Researcher: The target is a glycosyltransferase from Escherichia coli: MGFDNDSKIVLGLGRFVDVKNFEHLIKCVPYLPCDYKVVLVGGGDNLTVYKKIIGELNLINRVFIFESTLEPEKFYQIADVFCLTSTYEPFGQVLIEASFCGLNIVAFDSDLKGIDTATNSIFIHDCDFYFPVSSFELSDFAKEIINAVTCNRSSLCQNEFNKQYNWKALIERLSID

The starting minibinder is: SLTPEETPKKMVEALLAFIEFQIVIDDAIEKASGEDKEKLEKIKKDKLKKFFETLDEILENSQ

Predicted complex (target, then binder):
Amino acid sequence: MGFDNDSKIVLGLGRFVDVKNFEHLIKCVPYLPCDYKVVLVGGGDNLTVYKKIIGELNLINRVFIFESTLEPEKFYQIADVFCLTSTYEPFGQVLIEASFCGLNIVAFDSDLKGIDTATNSIFIHDCDFYFPVSSFELSDFAKEIINAVTCNRSSLCQNEFNKQYNWKALIERLSID
Amino acid sequence: SLTPEETPKKMVEALLAFIEFQIVIDDAIEKASGEDKEKLEKIKKDKLKKFFETLDEILENSQ
Repeated sequence: MGFDNDSKIVLGLGRFVDVKNFEHLIKCVPYLPCDYKVVLVGGGDNLTVYKKIIGELNLINRVFIFESTLEPEKFYQIADVFCLTSTYEPFGQVLIEASFCGLNIVAFDSDLKGIDTATNSIFIHDCDFYFPVSSFELSDFAKEIINAVTCNRSSLCQNEFNKQYNWKALIERLSID
Repeated sequence: SLTPEETPKKMVEALLAFIEFQIVIDDAIEKASGEDKEKLEKIKKDKLKKFFETLDEILENSQ
């Protein structure tokens, strides 16, 4: 089994707890092209549940887990797209970090019923690197992942966004974890 | 010395190599027991550490 250098790396990062909702990201994988690989970085109570879902869906060659005791900022540099499946995310630090690393971002639209996240507050004013998903359908989330990986975009919006944040300080806070 | 374009490609290559190993070693760990399982788990842990060391080297050599 040789993975092609053309693989697309989809990153989820955070604690493995219900509100991060990584189950949704894992379940999206059957809707993604076969060269897409999901990398989950974190740890927590739901690890066993995620491994069970990965096995049941035959995704051992598509979804890979790295425990959070390591240096997570390196994964932002590896990834092609960052996904936030959180249903509760009041601060959104990982979204800011992913943006500083130049990643397109897929997340539930914070106006969607049942979502309490900061995404629309962080990414206002024509952020062409932010790809909101306005439904809980797996295929809709997967479609936006594909759009984010393949879409040409202007870096101007992301450069202006990044100028407003001290991302070196944010990276230092990550390494405390 | 690696260029900004080469650095991400090298890091992805290192990741892909490790996850290919992880598939094989995890299957072996699942089938093993006792002392053999503990030895395999240590080998996996050592390889994971080397993966992160490789990423450090790639980043250190970037421009």

Modeller: Every structure and binding outcome here is predicted, not measured.

Researcher: Is the L55Y mutant worse at binding than the starting design?

Modeller: Yes, it is predicted to be worse. This puts a larger, aromatic side chain in the binder's second helix, but neither version docks reliably, so contacts cannot explain the loss.

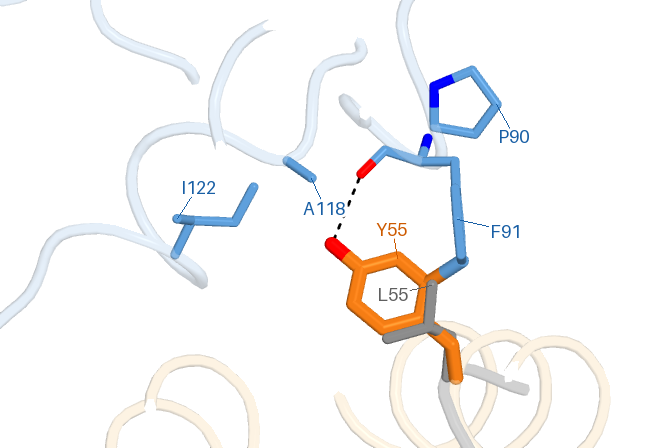
L55Y, with the old binder overlaid on the new pose, shows the old side chain in gray, the new in orange and target Pro90, Phe91, Ala118 and Ile122 in blue. Only one of the repeated predictions is pictured each time, with dashes for its possible hydrogen bonds; the text follows the consensus of the predictions, so the two can differ.

Researcher: If the binder carried F18V and F51Y, would binding get stronger?

Modeller: No, predicted binding weakens instead. The first helix loses an aromatic ring and the second gains a hydroxyl, with still no dependable pose to interpret.

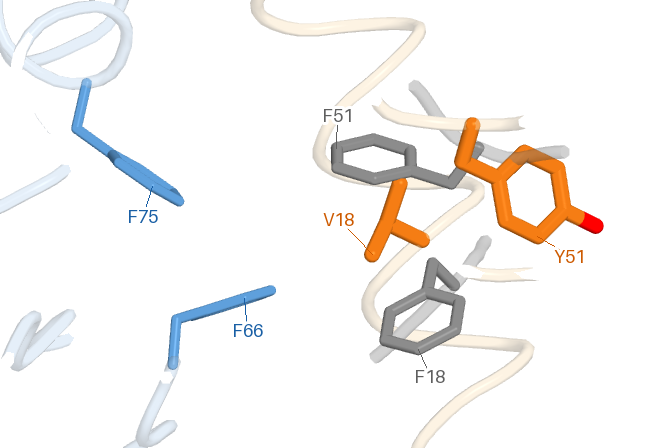
F18V and F51Y are shown with target Phe66 and Phe75.

Researcher: If D56S were made, would binding suffer?

Modeller: Yes, it is expected to suffer. The second helix loses a negative charge, and the binder's placement remains uncertain. The starting design stays the best so far.

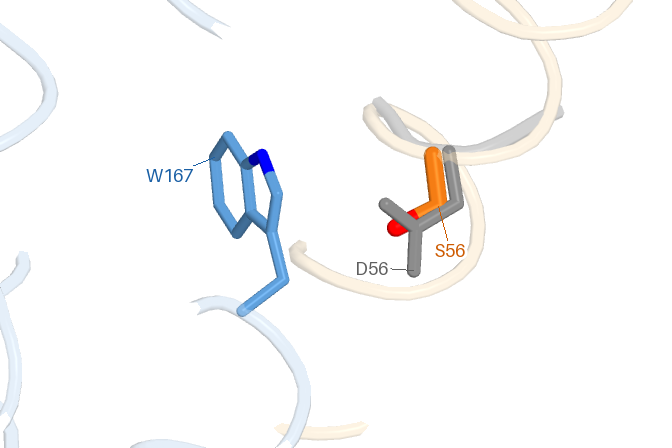
D56S is shown with target Trp167, the old binder overlaid on the new pose.

Researcher: Does I19M retain, exceed or fall short of the starting design's binding?

Modeller: It far exceeds it in the prediction. The binder now docks convincingly, with Met19 in its first helix against target Phe3 and Phe64. Unbranched, flexible methionine probably fits these rings better than isoleucine. This becomes the best design so far.

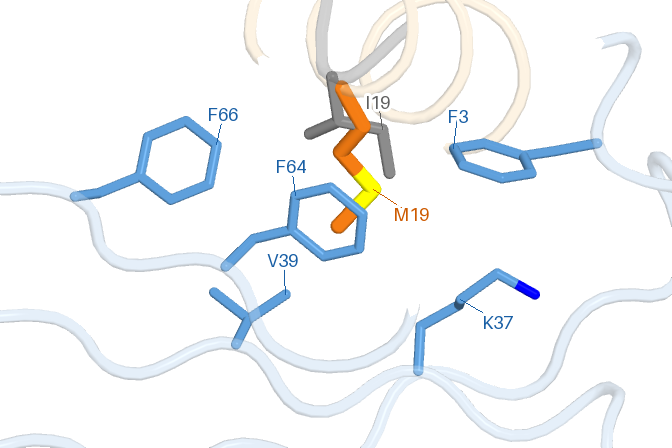
I19M is shown with target Phe3, Lys37, Val39, Phe64 and Phe66.

Researcher: Can V12I with E20R be regarded as beneficial?

Modeller: No, the pair is predicted to be highly detrimental, and docking becomes uncertain. Binder Val12 only grazed target Asn5 and Ile78, whereas Glu20 lay along target Met1 to Phe3, hydrogen-bonding to the backbone of Gly2 and Phe3. Arginine cannot accept such bonds, a plausible cause, though neither change is isolated.

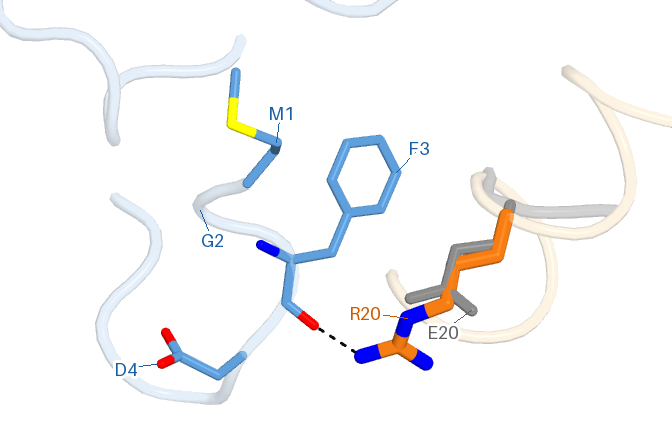
E20R is shown with target Met1, Gly2, Phe3 and Asp4.

Researcher: Does binding survive F52M intact?

Modeller: Yes, predicted binding is about the same. In the second helix, Phe52 rested against target Thr69, Glu71 and Phe75. Methionine keeps Phe75 and meets Leu70 and Lys74 instead, so a ring seems dispensable. Phe52 stays.

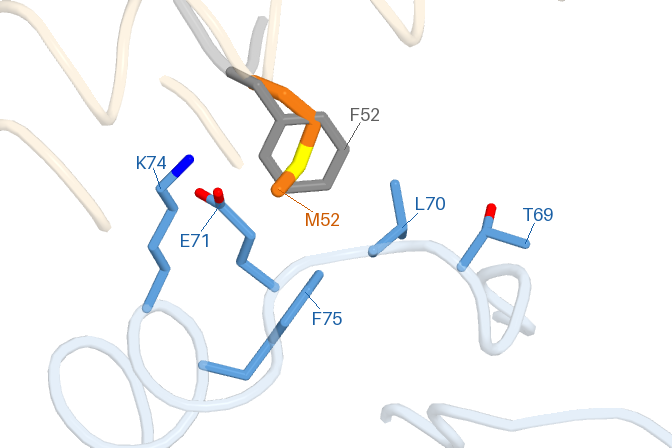
F52M is shown with target Thr69, Leu70, Glu71, Lys74 and Phe75.

Researcher: Is Q22N worse at binding than the best design so far?

Modeller: Yes, far worse in the prediction. Binder Gln22 only brushed target Phe64 and Ile65, yet shortening it leaves no reliable pose. Asparagine's poorer fit in helices may matter, as such light contacts hardly explain the drop.

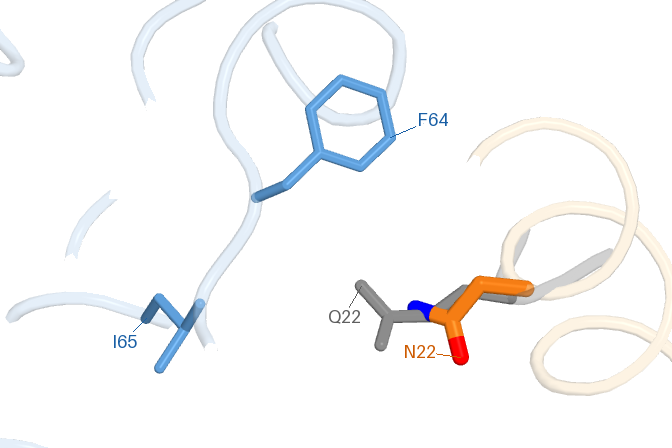
Q22N is shown with target Phe64 and Ile65.

Researcher: With V12F, E20M and L55I, would binding get stronger?

Modeller: No, predicted binding weakens sharply and docking is uncertain. Binder position 12 grows bulky, position 20 loses its hydrogen-bonding carboxylate, and Leu55, which lay against target Lys74 and Ile78, branches closer to the backbone. Any of these could be responsible.

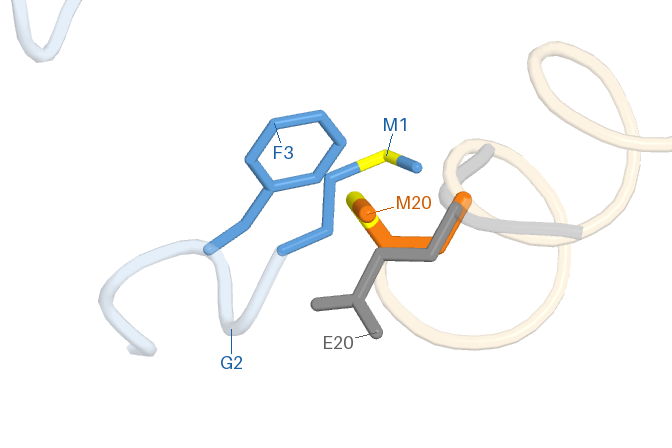
E20M is shown with target Met1, Gly2 and Phe3, the mutant overlaid on the earlier pose.

Researcher: Would binding suffer from I23M and L59S?

Modeller: Yes, badly, according to the prediction, and no clear pose remains. Binder Ile23 sat against target Met1, Phe3, Asn61 and Phe64, and Leu59 against target Lys74 and Gln77. Reshaping one hydrophobic contact while making the other small and polar may loosen both helices.

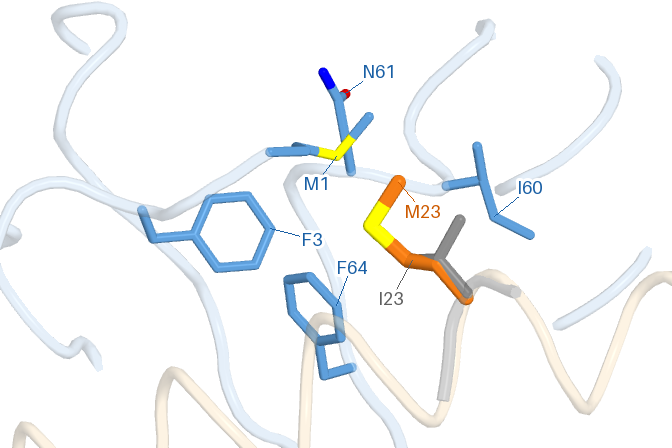
I23M is shown with target Met1, Phe3, Asn61 and Phe64.

Researcher: How does a mutant with M19I, I23E and K44A compare?

Modeller: Its predicted binding falls far short, with no settled pose. It undoes the helpful methionine and puts a charge beside target Phe3 and Phe64, either of which could suffice. Binder Lys44 had no lasting target contact.

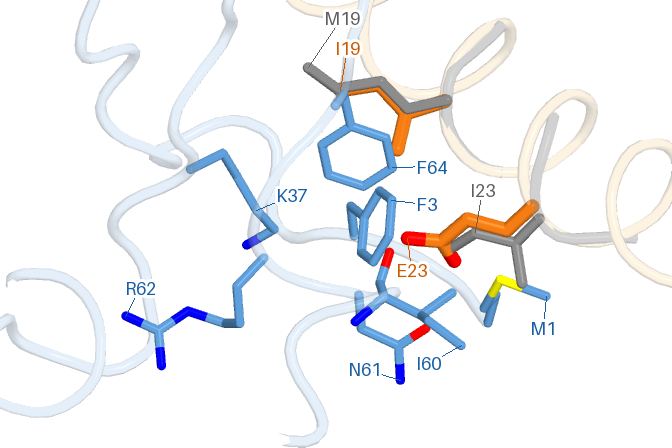
I23E and M19I are shown with target Phe3, Lys37, Asn61 and Phe64, the mutant overlaid on the earlier pose.

Researcher: Can P8R with V12R be regarded as beneficial?

Modeller: Yes, the predicted benefit is large. Binder Pro8 had no steady contact and Val12 very little. Now both arginines form salt bridges with target Asp80. Arg8 hydrogen-bonds to the target backbone at Gln77 and Ala79, and Arg12 at Asn5, Ser7 and Ile78.

Long, positive hydrogen-bond donors appear well suited to this carboxylate and its neighbouring carbonyls, though the credit is shared. Binder Leu15 also gains target Ile78, and Met19 gains target Lys37. Both changes join the best design so far.

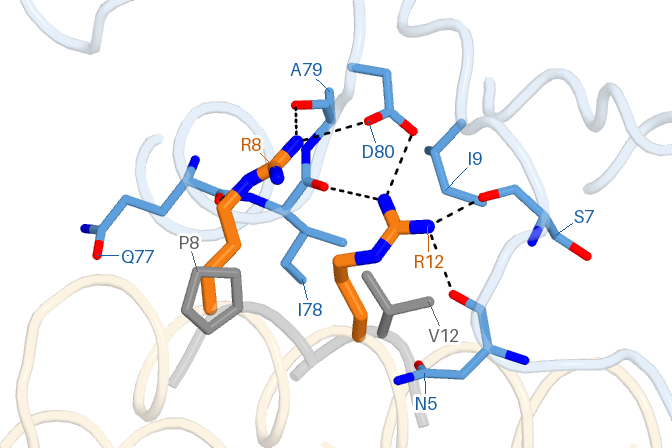
V12R and P8R are shown with target Asn5, Ser7, Gln77, Ile78, Ala79 and Asp80.

Researcher: Does binding survive R12T and L59M intact?

Modeller: No, predicted binding weakens. Binder Thr12 only skims target Asn5 and Ile78, losing arginine's salt bridge and backbone bonds. Met59 also sits more loosely against target Lys74 than leucine did, so both may contribute.

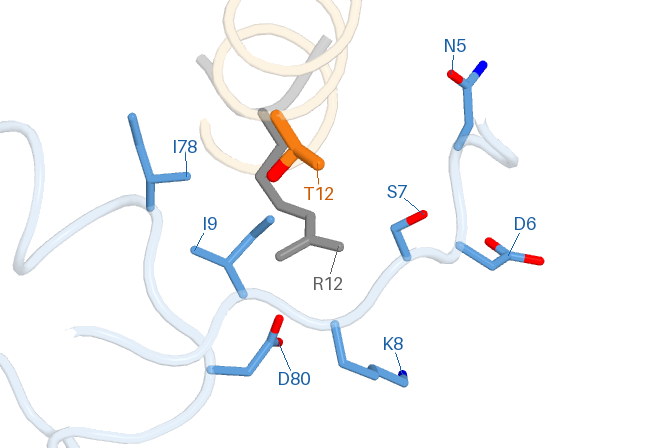
R12T is shown with target Asn5, Ser7, Ile78 and Asp80.

Researcher: Is the mutant with L16D and F51Y worse at binding?

Modeller: Yes, it is predicted to be worse. Binder Leu16 covered target Phe3, while aspartate lies against target Asp4, presumably an unwelcome like charge. Binder Arg12 and Glu20 also lose their bonds to target Asn5 and Phe3, respectively. Tyr51 keeps the contact with target Phe66, making position 16 the likelier cause.

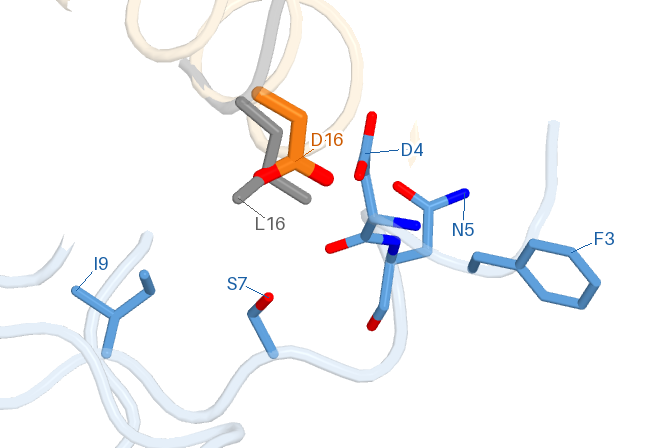
L16D is shown with target Phe3, Asp4 and Asn5.

Researcher: With Q22M, I23V and F52Y, would binding get stronger?

Modeller: Yes, it is predicted to strengthen. Binder Met22 lies against target Phe64 and Phe66, plausibly suiting those rings better than polar glutamine. The smaller Val23 keeps target Asn61 and Phe64 but loses Phe3, while Tyr52 adds target Thr69 to Phe75. All three enter the best design so far.

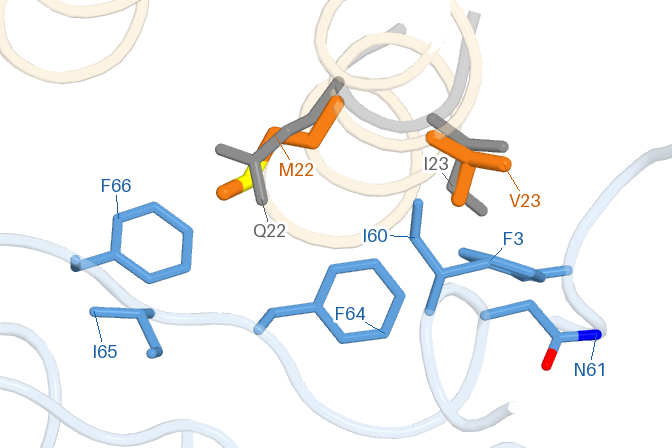
I23V and Q22M are shown with target Phe3, Asn61, Phe64 and Phe66.

Researcher: If M19E were made, would binding suffer?

Modeller: Yes, the predicted loss is large. Glutamate gains a salt bridge with target Lys37 but loses Phe66, and binder Glu20 loses its bond to target Phe3. The ion pair apparently cannot repay the cost of placing a charge among aromatic rings.

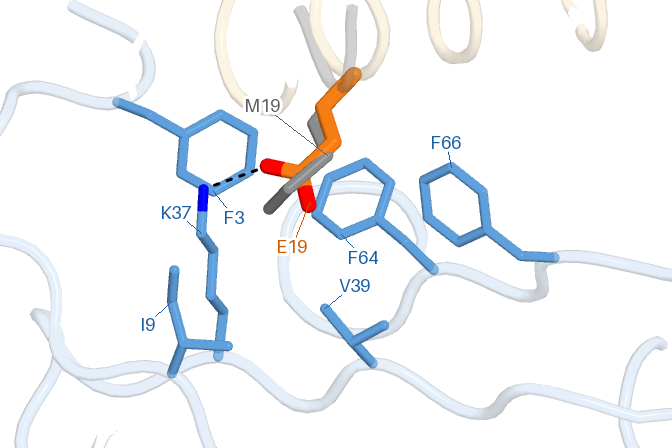
M19E is shown with target Phe3, Lys37, Phe64 and Phe66.

Researcher: Do R8P, M22Q and Y52L together retain, exceed or fall short of the best design so far?

Modeller: They fall far short in the prediction. Binder Pro8 gives up the salt bridge to target Asp80 and the backbone bonds, Gln22 only grazes target Phe64, and Leu52 trades target Thr69 and Phe75 for Leu70. With several regions disturbed, no single change takes the blame.

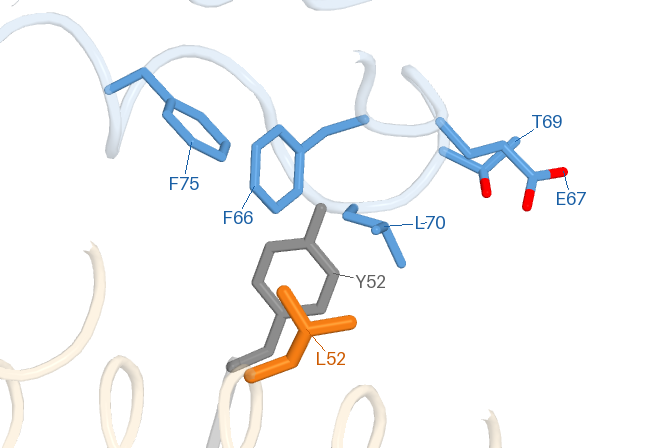
Y52L is shown with target Thr69, Leu70 and Phe75.

Researcher: Can M22L with D56H be regarded as beneficial?

Modeller: No, the pair is predicted to be detrimental. Binder Leu22 keeps target Phe64 but misses Phe66, perhaps for lack of reach. His56 removes a like-charge encounter with target Glu71, but also Asp56's salt bridge to target Lys74. Either lost contact could matter.

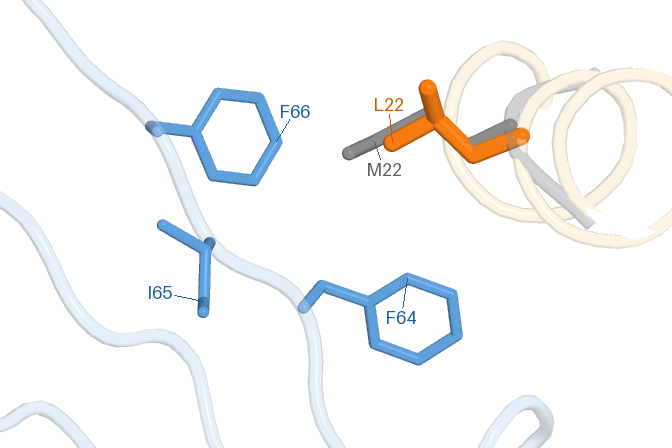
M22L is shown with target Phe64, Ile65 and Phe66.

Researcher: Does binding survive Y52F intact?

Modeller: Yes, predicted binding holds steady. The ring keeps target Phe75 and loses Thr69, so the hydroxyl seems to add little. The earlier triple change therefore probably owed its gain to binder position 22, 23 or both. Tyr52 stays.

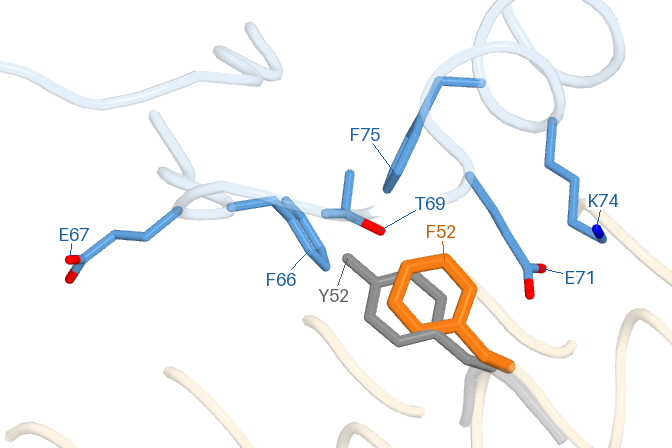
Y52F is shown with target Thr69 and Phe75.

Researcher: Is the mutant with R12Y and F18W worse at binding?

Modeller: Yes, it is predicted to be far worse. Binder Tyr12 still bonds to the target backbone at Asn5 and Ser7, but loses the Ile78 bond and the Asp80 salt bridge. Trp18 keeps target Phe66, while binder Leu16 and Met19 lose target Phe3 and Lys37, respectively. Lost charge, added bulk or both may be responsible.

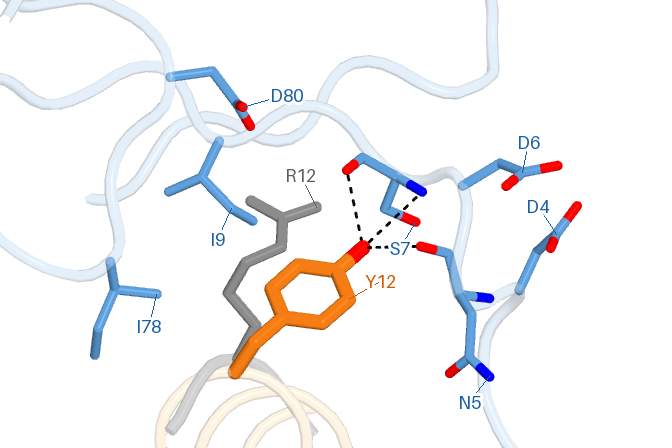
R12Y is shown with target Asn5, Ser7, Ile9, Ile78 and Asp80.

Researcher: Which design is best overall?

Modeller: The one carrying P8R, V12R, I19M, Q22M, I23V and F52Y, predicted to bind far better than the start: SLTPEETRKKMREALLAFMEFMVVIDDAIEKASGEDKEKLEKIKKDKLKKFYETLDEILENSQ

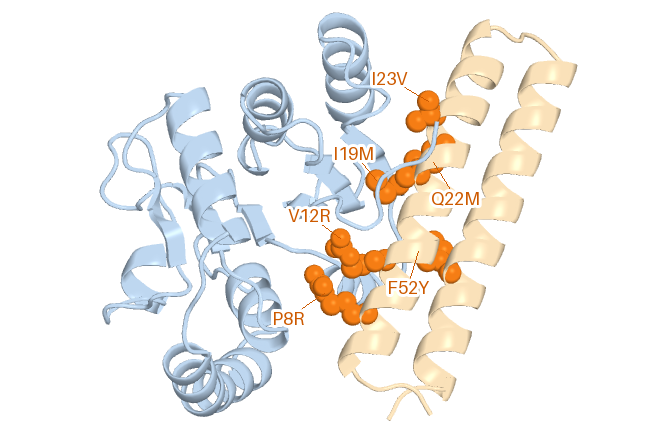
The final complex shows the target in pale blue, the binder in pale orange and side chains differing from the start as orange spheres.

Researcher: What does this target want from a binder?

Modeller: The predictions favor hydrophobic cover over target Phe3, Phe64 and Phe66. Binder Met19 has the clearest individual support, with Leu15, Leu16, Phe18, Met22 and Val23 around it. They also favor arginines at binder positions 8 and 12, reaching target Asp80 and nearby backbone, and Glu20 bonding to the backbone of target Phe3.

On the second helix, binder Leu48 and Phe51 meet target Phe66, while Leu55, Asp56 and Leu59 gather around target Lys74. Position 52 tolerates phenylalanine, tyrosine or methionine against target Phe75.

The predictions disfavor isoleucine or glutamate at binder position 19 and asparagine at 22. Less certainly, because those changes came in combinations, they disfavor acids at 16 or 23 and replacing Arg8, Arg12 or Glu20.